# Fitting a nanobody to proteinase inhibitor I13

How does one binder satisfy both grease and charge? The site on our target, proteinase inhibitor I13 from Asteraceae, sets strands rich in hydrophobic side chains beside a loop where aspartates flank an arginine. Covering such a surface means paying for the water stripped from its polar groups.

The target sequence: MNKVCAWMINTGKDSWPELVGAKGEAAAATIEKENPLVNAIVILEGTPTPRDFRCDRVWVWVNDKGVVTRTPIIT

The starting nanobody: QVQLVESGGGLVQVGGSLRLSCVVSGSISKYGLMGWYRQAPGKRREMVADISFTGRAGYAGSVKGRFTISRDNAKKTSYLQMNNVKPEDTGVYYCRLLSYRDYWGQGTQVTVSS

Predicted starting complex, target first:
Amino acid sequence: MNKVCAWMINTGKDSWPELVGAKGEAAAATIEKENPLVNAIVILEGTPTPRDFRCDRVWVWVNDKGVVTRTPIIT
Amino acid sequence: QVQLVESGGGLVQVGGSLRLSCVVSGSISKYGLMGWYRQAPGKRREMVADISFTGRAGYAGSVKGRFTISRDNAKKTSYLQMNNVKPEDTGVYYCRLLSYRDYWGQGTQVTVSS
């Protein structure tokens, strides 16, 4: 499934495990700097999201202190 | 605080066109994922379209080819251009913003008449 996006953006990077524990806005900025074709969206754990799949979207899940709780990936 | 205000709803005849607008006010760190959802009486709220900050759009199958979502990041506004409307498009249309939290507007009624 992750290979679907590799051909569209051709970056090879589609996940940011190093950003778990970072502040959400800082993580989003890093993601968009490293891949300017995606929108990194900071979102609070438990928020319902669309169930589609997109090659230009990265969810940056954060806890109530704004700290990244999951590896950000293109979805 | 963040507020979403829809406008442009109303009465439209079958086959006609209508343009909805959603202005985001308040302080947000990113413009997030903007979307339009709709709810007909007795049915669940359903996704119509959404659009990323970079401008990539997604559509429900029932509106693809007839509706176009766009956004103006400088104005913090999303637009839903509804063309060739059908009776099943009748409902309350809600603007949505996913940015930290799940924000919804109050809705605007669209009624398609024959």
């Amino acid at each position: 499934m992750n290979k679907v996006c590799a051909w569209m953006i051709n970056t090879g990077k589609d996940s940011w495990p190093e950003l778990v524990g970072a502040k959400g806005e800082a993580a989003a900025a890093t993601i968009e700097k490293e891949n300017p074709l995606v929108n990194a969206i900071v979102i609070l754990e438990g928020t319902p999201t669309p169930r589609d799949f997109r090659c230009d979207r990265v969810w940056v899940w954060v806890n109530d202190k704004g700290v990244v709780t999951r590896t950000p990936i293109i979805t | 605080q963040v507020q979403l205000v829809e406008s442009g709803g109303g009465l439209v005849q079958v086959g006609g066109s209508l343009r909805l607008s959603c202005v985001v006010s308040g302080s947000i760190s990113k413009y997030g994922l903007m979307g339009w959802y709709r709810q007909a009486p007795g049915k669940r709220r359903e996704m119509v379209a959404d659009i990323s900050f970079t401008g990539r759009a997604g559509y429900a199958g029932s509106v693809k080819g007839r509706f176009t979502i766009s956004r103006d990041n400088a104005k913090k506004t999303s637009y839903l251009q509804m063309n060739n409307v059908k009776p099943e498009d009748t409902g309350v249309y809600y603007c949505r913003l996913l940015s930290y939290r799940d924000y919804w507007g109050q809705g605007t009624q669209v009624t398609v008449s024959s």

Every structure and outcome here comes from computation, not experiment. Numbering runs sequentially along each chain, without an antibody scheme. Edits are always in the binder, and each mutant is compared with the parent, the best design so far.

At the start, binder L33 and L98 cover hydrophobic target residues, Y100 pairs with a target strand, and D50 forms a salt bridge with target R54.

## 1. S52D and F53L

This CDR2 pair is predicted to be very harmful. In the parent, binder S52 only grazes target N39, and F53 has no steady partner. The mutant cannot be placed reliably, so any explanation is tentative, but the new aspartate may sit uncomfortably near target D56.

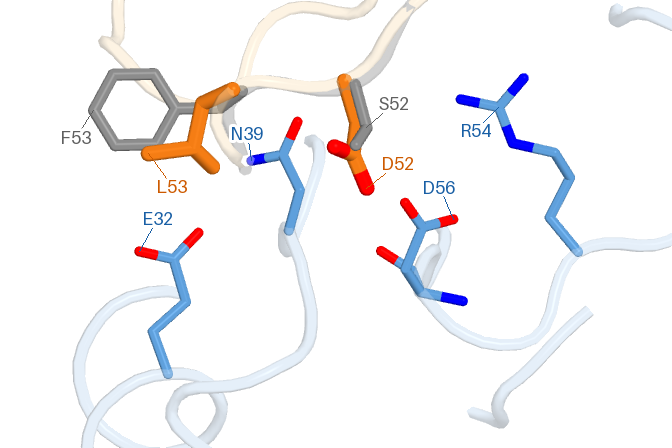
S52D and F53L laid onto the parent's pose near target N39 and D56, with old side chains gray, new ones orange and target residues blue. The close-ups each come from a single predicted structure, whose polar contacts are dashed; the text goes by what most predictions agree on, which may be fewer bonds.

## 2. G32W, L33M and D50Y

Together, these edits are predicted to be severely harmful, and leave the pose uncertain. Binder G32 has no steady contact, but L33 rests against target I41 and W59, and D50 pairs with target R54. Tyrosine cannot supply that negative charge, though added bulk in CDR1 could also be responsible.

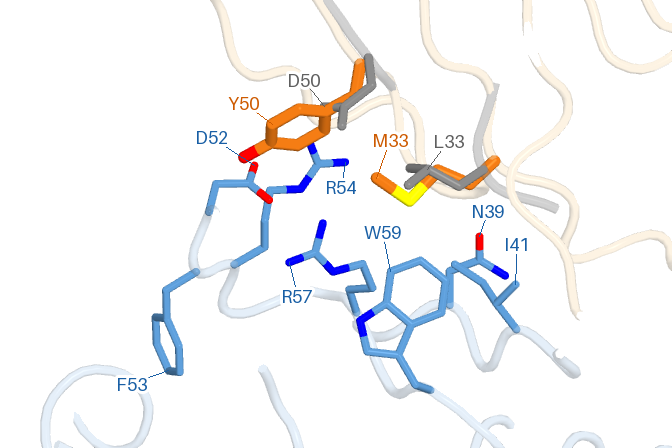
L33M and D50Y laid onto the parent's pose near target I41, R54 and W59.

## 3. K30L, D50I and D102S

The prediction for this trio is very harmful. Binder K30 brushes target E25, D102 lies against target T47, and D50 holds the salt bridge. No dependable pose emerges. Losing D50 is a suspect again, since isoleucine offers the target's arginine no polar partner.

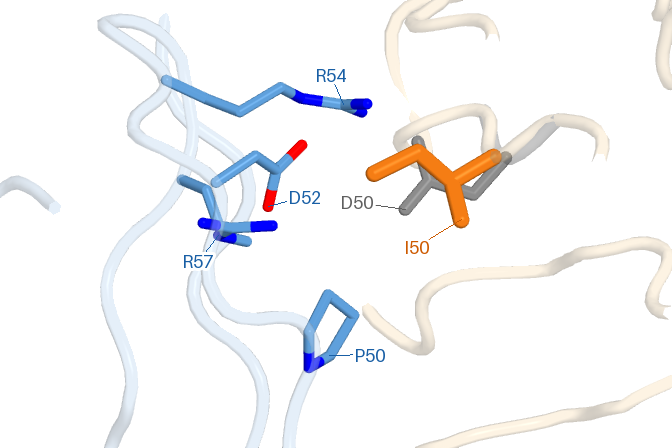
D50I laid onto the parent's pose near target D52, R54 and R57.

## 4. Y100S

This single CDR3 edit is predicted to be harmful. Binder Y100 touches target E25, V42 and V62 while its backbone hydrogen-bonds to target V42 and L44. Serine has the same backbone atoms, yet the pose becomes uncertain. We can infer that the ring helps hold the pairing in place.

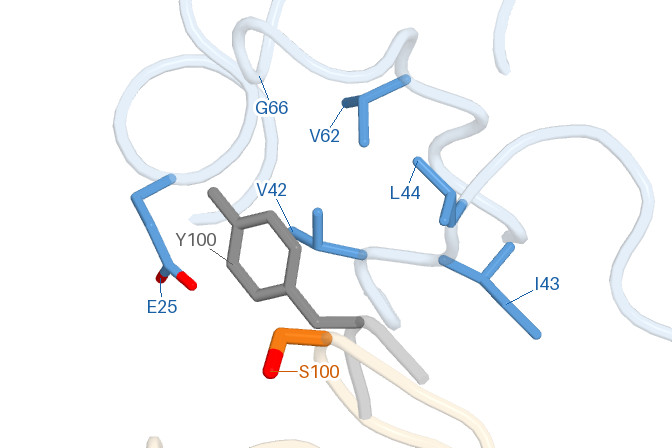
Y100S laid onto the parent's pose beside target V42, L44 and V62.

## 5. D50S and S52L

These edits are predicted to be strongly harmful, with no trustworthy pose. The binder gives up its charge opposite target R54 and brings a greasy side chain toward polar target N39. Every replacement of D50 has fared badly, but always alongside other edits, so the evidence is circumstantial.

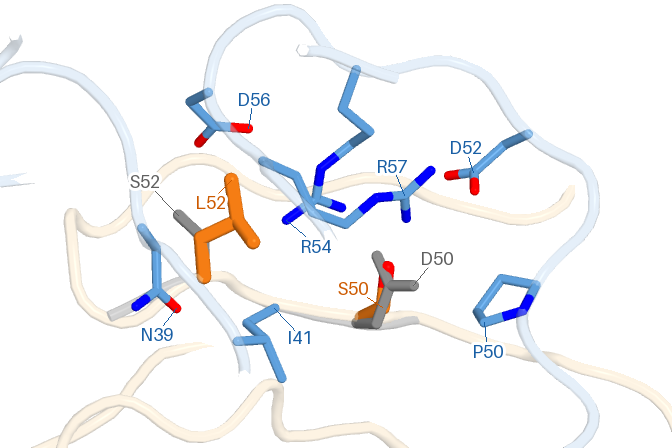
S52L and D50S laid onto the parent's pose near target N39 and R54.

## 6. Y100Q and D102E

Here the predicted effect is harmful, and the placement is unresolved. Glutamine is longer than serine but still lacks the broad face that tyrosine offers target V42 and V62. That fits the Y100S result, although lengthening the acid beside target T47 may contribute.

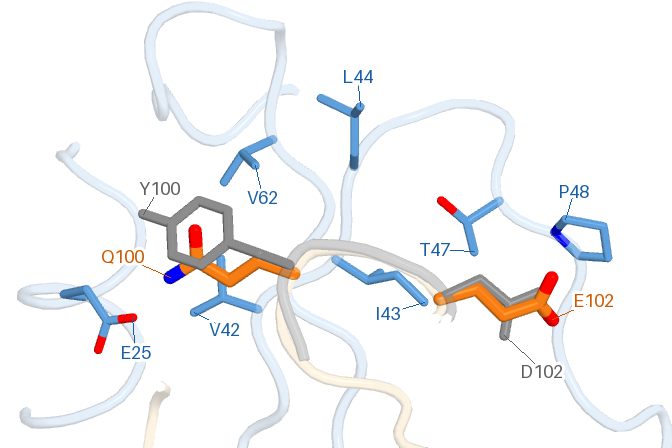
Y100Q and D102E laid onto the parent's pose near target V42, T47 and V62.

## 7. R56D and G58D

Adding these aspartates is predicted to be very harmful. Binder R56 and G58 only skim the target's charged loop, and the mutant has no reliable pose. Target R54 might seem to invite an acid, but target D52 and D56 flank it, so repulsion is plausible.

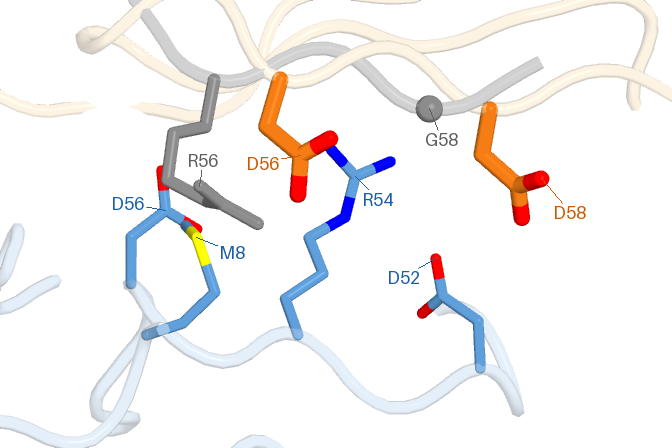
R56D and G58D near target D52, R54 and D56.

## 8. S99V

Valine at this CDR3 position is predicted to be harmful. Binder S99 makes only glancing contact with target V42, and the mutant's pose is doubtful. The contacts do not explain why so modest an edit matters.

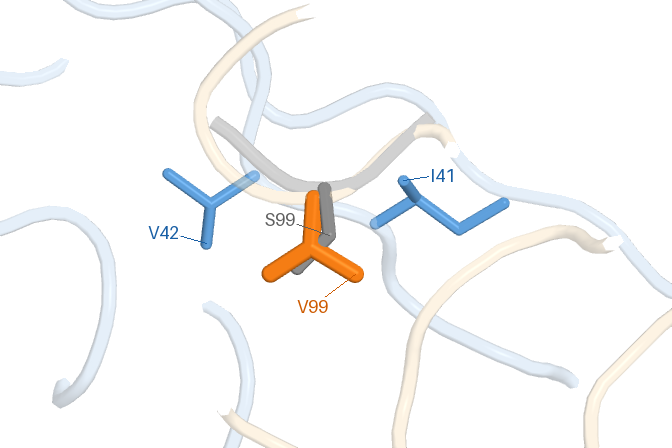
S99V laid onto the parent's pose beside target I41 and V42.

## 9. G58E and S99M

This pair, too, is predicted to be harmful. It enlarges binder residues that just reach target R54 and V42, respectively, and yields no credible pose. Either extra negative charge near the loop or extra bulk beside binder Y100 could account for it.

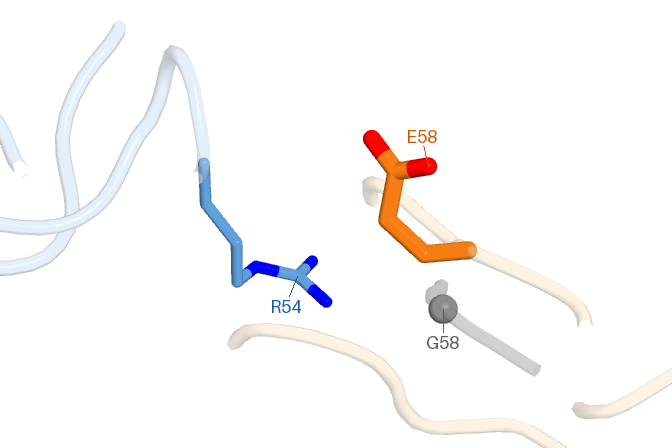
G58E beside target R54.

## 10. T54S

Removing one methyl group from CDR2 is predicted to be helpful. Binder T54 hardly reaches target N39, whereas serine hydrogen-bonds to it. The unbranched side chain probably aims its hydroxyl more freely. This mutant becomes the parent.

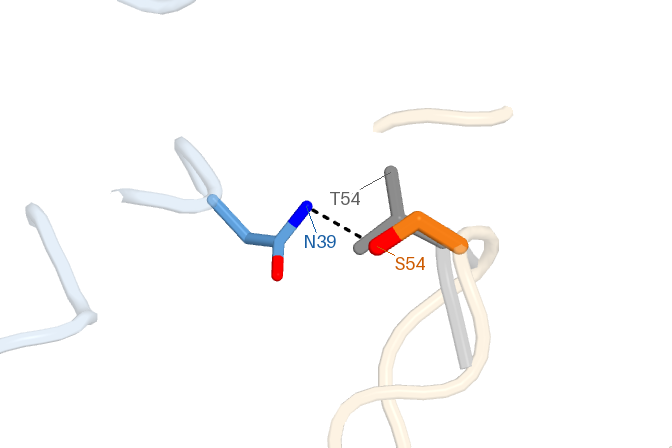
T54S beside target N39, with the old binder laid onto the new pose.

## 11. S99W

Tryptophan here is predicted to be harmful. It gains contact with target E25 and V42, but binder Y31 loses target E25, A28 and A29, so the ring may be displacing a neighbor. With valine and methionine also unfavorable, the latter in a pair, position 99 seems to prefer a small polar residue.

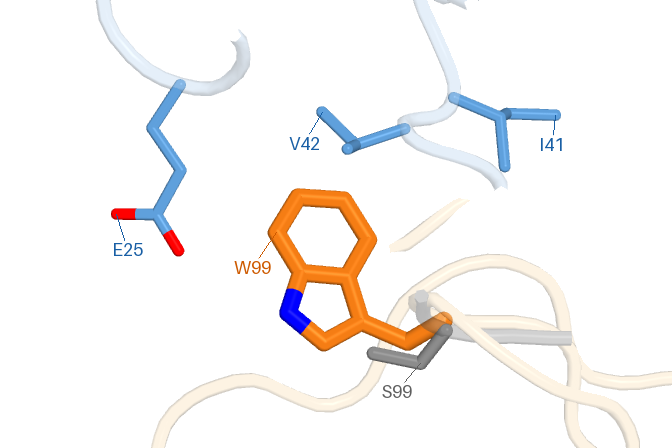
S99W near target E25, I41 and V42.

## 12. L33F, Y100Q and R101F

The combination is predicted to be extremely harmful, and its pose is unsettled. It enlarges the binder residue against target I41, removes the tyrosine covering target L44 and V62, and replaces an arginine that only brushes target L44. Phenylalanine next door evidently does not rescue a mutant lacking Y100.

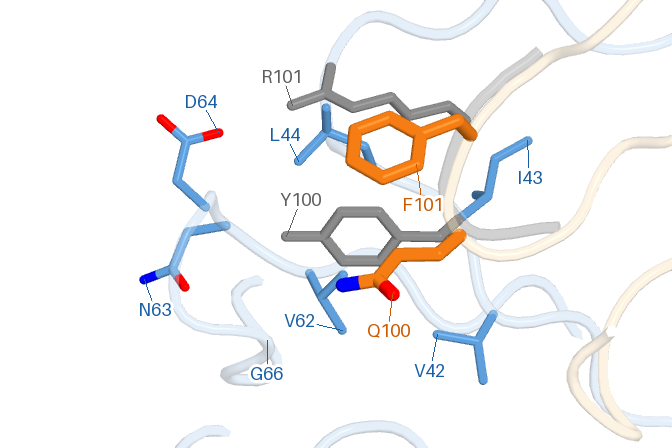
Y100Q and R101F laid onto the parent's pose near target V42, L44 and V62.

## 13. R56L and L98I

These edits are predicted to be helpful. In this parent, binder R56 touches target L37 and D56 and hydrogen-bonds to target N39. Leucine drops the bond and lies against target N39 and D56, while isoleucine 98 keeps target I43 and W59.

Shape may fit better, or less charge may need burying; we cannot separate the edits. Both carry forward.

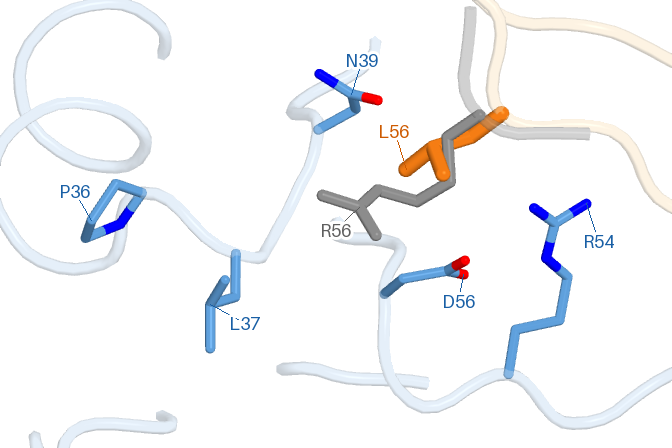
R56L near target L37, N39 and D56.

## 14. L33Y, S52Y and A57M

This set is predicted to be highly harmful. Binder residue 33 leaves target I41 and W59 for P50. Tyrosine 52 spreads across target N39, I41, R54 and R57 but loses serine's hydrogen bond to N39, and methionine 57 stays peripheral.

Binder Y31 also loses target V42, and binder D50 approaches the like-charged target D52. The rings appear to disturb the fit more than they add to it.

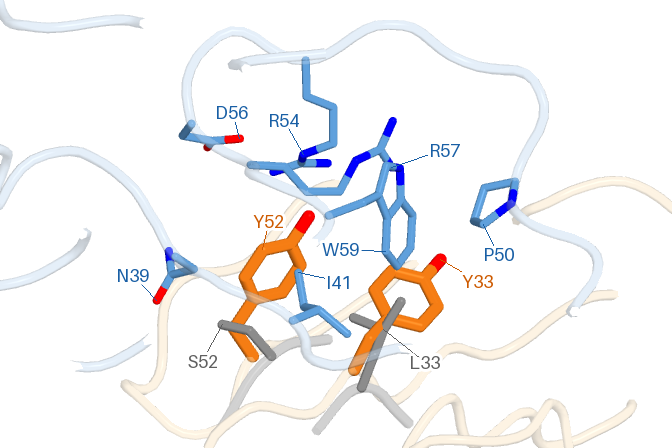
S52Y and L33Y near target N39, I41, P50 and W59.

## 15. L56Y and I98F

Introducing these aromatics is predicted to be very harmful. Locally things look richer: binder Y56 makes a backbone hydrogen bond with target R54, and F98 adds target T49 and P50 to I43 and W59.

Elsewhere, binder S29 loses its hydrogen bond to target E25, and Y31 leaves target E25 and A28. Perhaps the rings lever CDR1 away without paying it back.

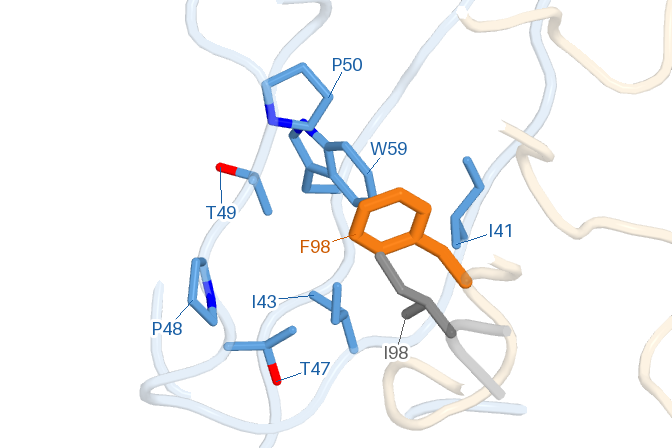
I98F near target I43, T49, P50 and W59.

## 16. I28T, K30R and G58Q

These three edits are predicted to be helpful. Binder T28 has no steady contact, but R30 forms a salt bridge with target E32. Q58 hydrogen-bonds to target D52 and lies along target R54; a neutral amide may suit this loop where acids did not.

The pose shifts, bringing binder L33 against target R54 and giving binder S52 a hydrogen bond to target D56. Binder Y31 loses target E25, A28 and A29, and binder D50 nears target D52, so neither change rules out a gain. All three edits stay, with the credit shared.

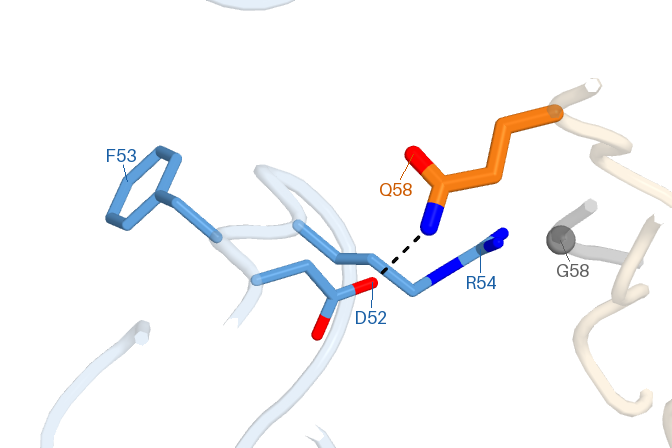
G58Q near target D52, F53 and R54.

## 17. L33V, I51Y and I98M

The predicted result is severely harmful, and the mutant finds no convincing position. It shortens the binder residue against target R54, enlarges one that grazes the same arginine, and puts a flexible chain against target I43, P50 and W59. Any of these could spoil the fit.

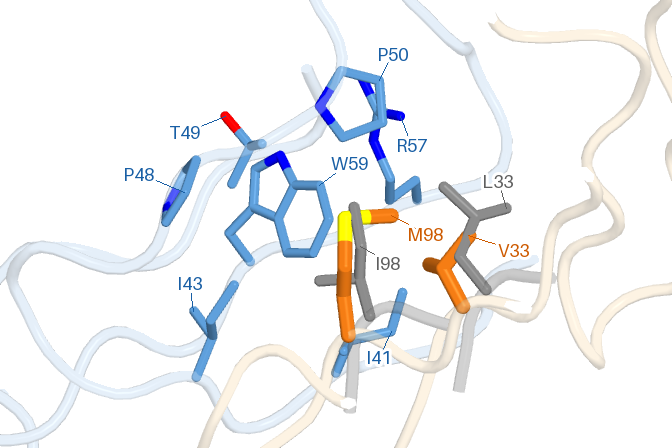
I98M and L33V near target I41, I43, P50 and W59.

## 18. F53G

Deleting this CDR2 side chain is predicted to be helpful. Binder residue 53 bonds to target N39 through its backbone, which glycine preserves. Binder S52 now settles against target N39, while S54 loses its hydrogen bonds there. Glycine may let the loop relax, though the contacts alone do not explain the gain. This mutant becomes the parent.

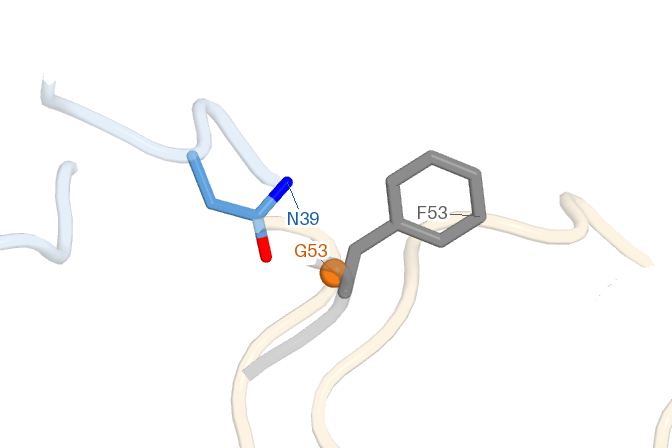
F53G beside target N39.

## 19. I98P

Proline at this CDR3 position is predicted to be harmful. It retains target P50 and W59 but loses I43, and binder S52 slips from target N39. The compact ring probably underfills the patch and may strain the backbone.

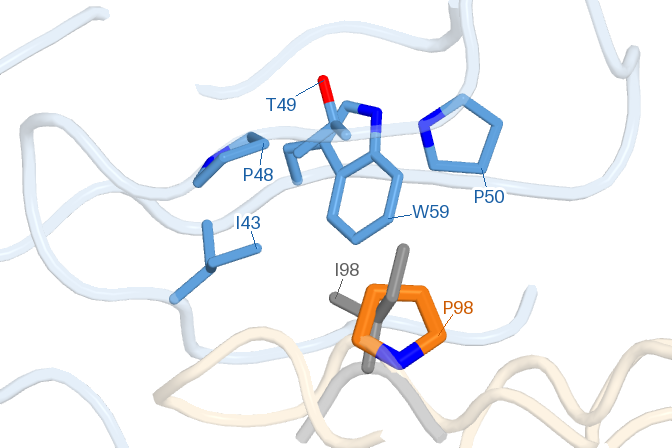
I98P near target I43, P50 and W59.

## What this target wants

The best design is mutant 18, predicted to be far better than the start, with a confidently modelled interface. It carries I28T, K30R, F53G, T54S, R56L, G58Q and L98I.

Its sequence: QVQLVESGGGLVQVGGSLRLSCVVSGSTSRYGLMGWYRQAPGKRREMVADISGSGLAQYAGSVKGRFTISRDNAKKTSYLQMNNVKPEDTGVYYCRLISYRDYWGQGTQVTVSS

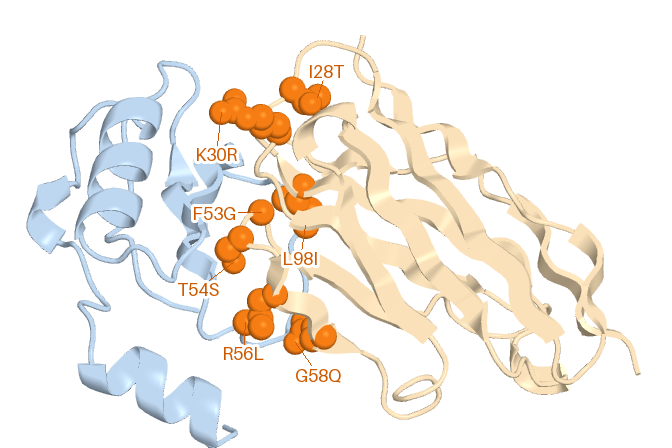
The final complex, with the target pale blue, the binder pale orange and side chains that differ from the start as orange spheres.

On the target's strands, the predictions favor tyrosine at binder position 100, pairing its backbone with target V42 and L44 and covering L44 and V62. They favor a branched aliphatic residue at binder 98 against target I43, P50 and W59, and leucine at binder 33 against target R54 and W59. Binder R96 also rests on target P50.

Around the charged loop, they favor keeping binder D50 opposite target R54, with neutral partners for the target's acids: binder Q58 for D52, and binder S52 and S54 for D56. Binder L56 lies against that same aspartate, and G53 offers its backbone to target N39.

They disfavor extra acids in CDR2, bulk at binder 33, 52 or 99, a polar substitute for Y100, and phenylalanine or proline at 98. Several of these warnings rest on combined edits. Throughout, the predictions favor a close fit over simply adding side-chain bulk.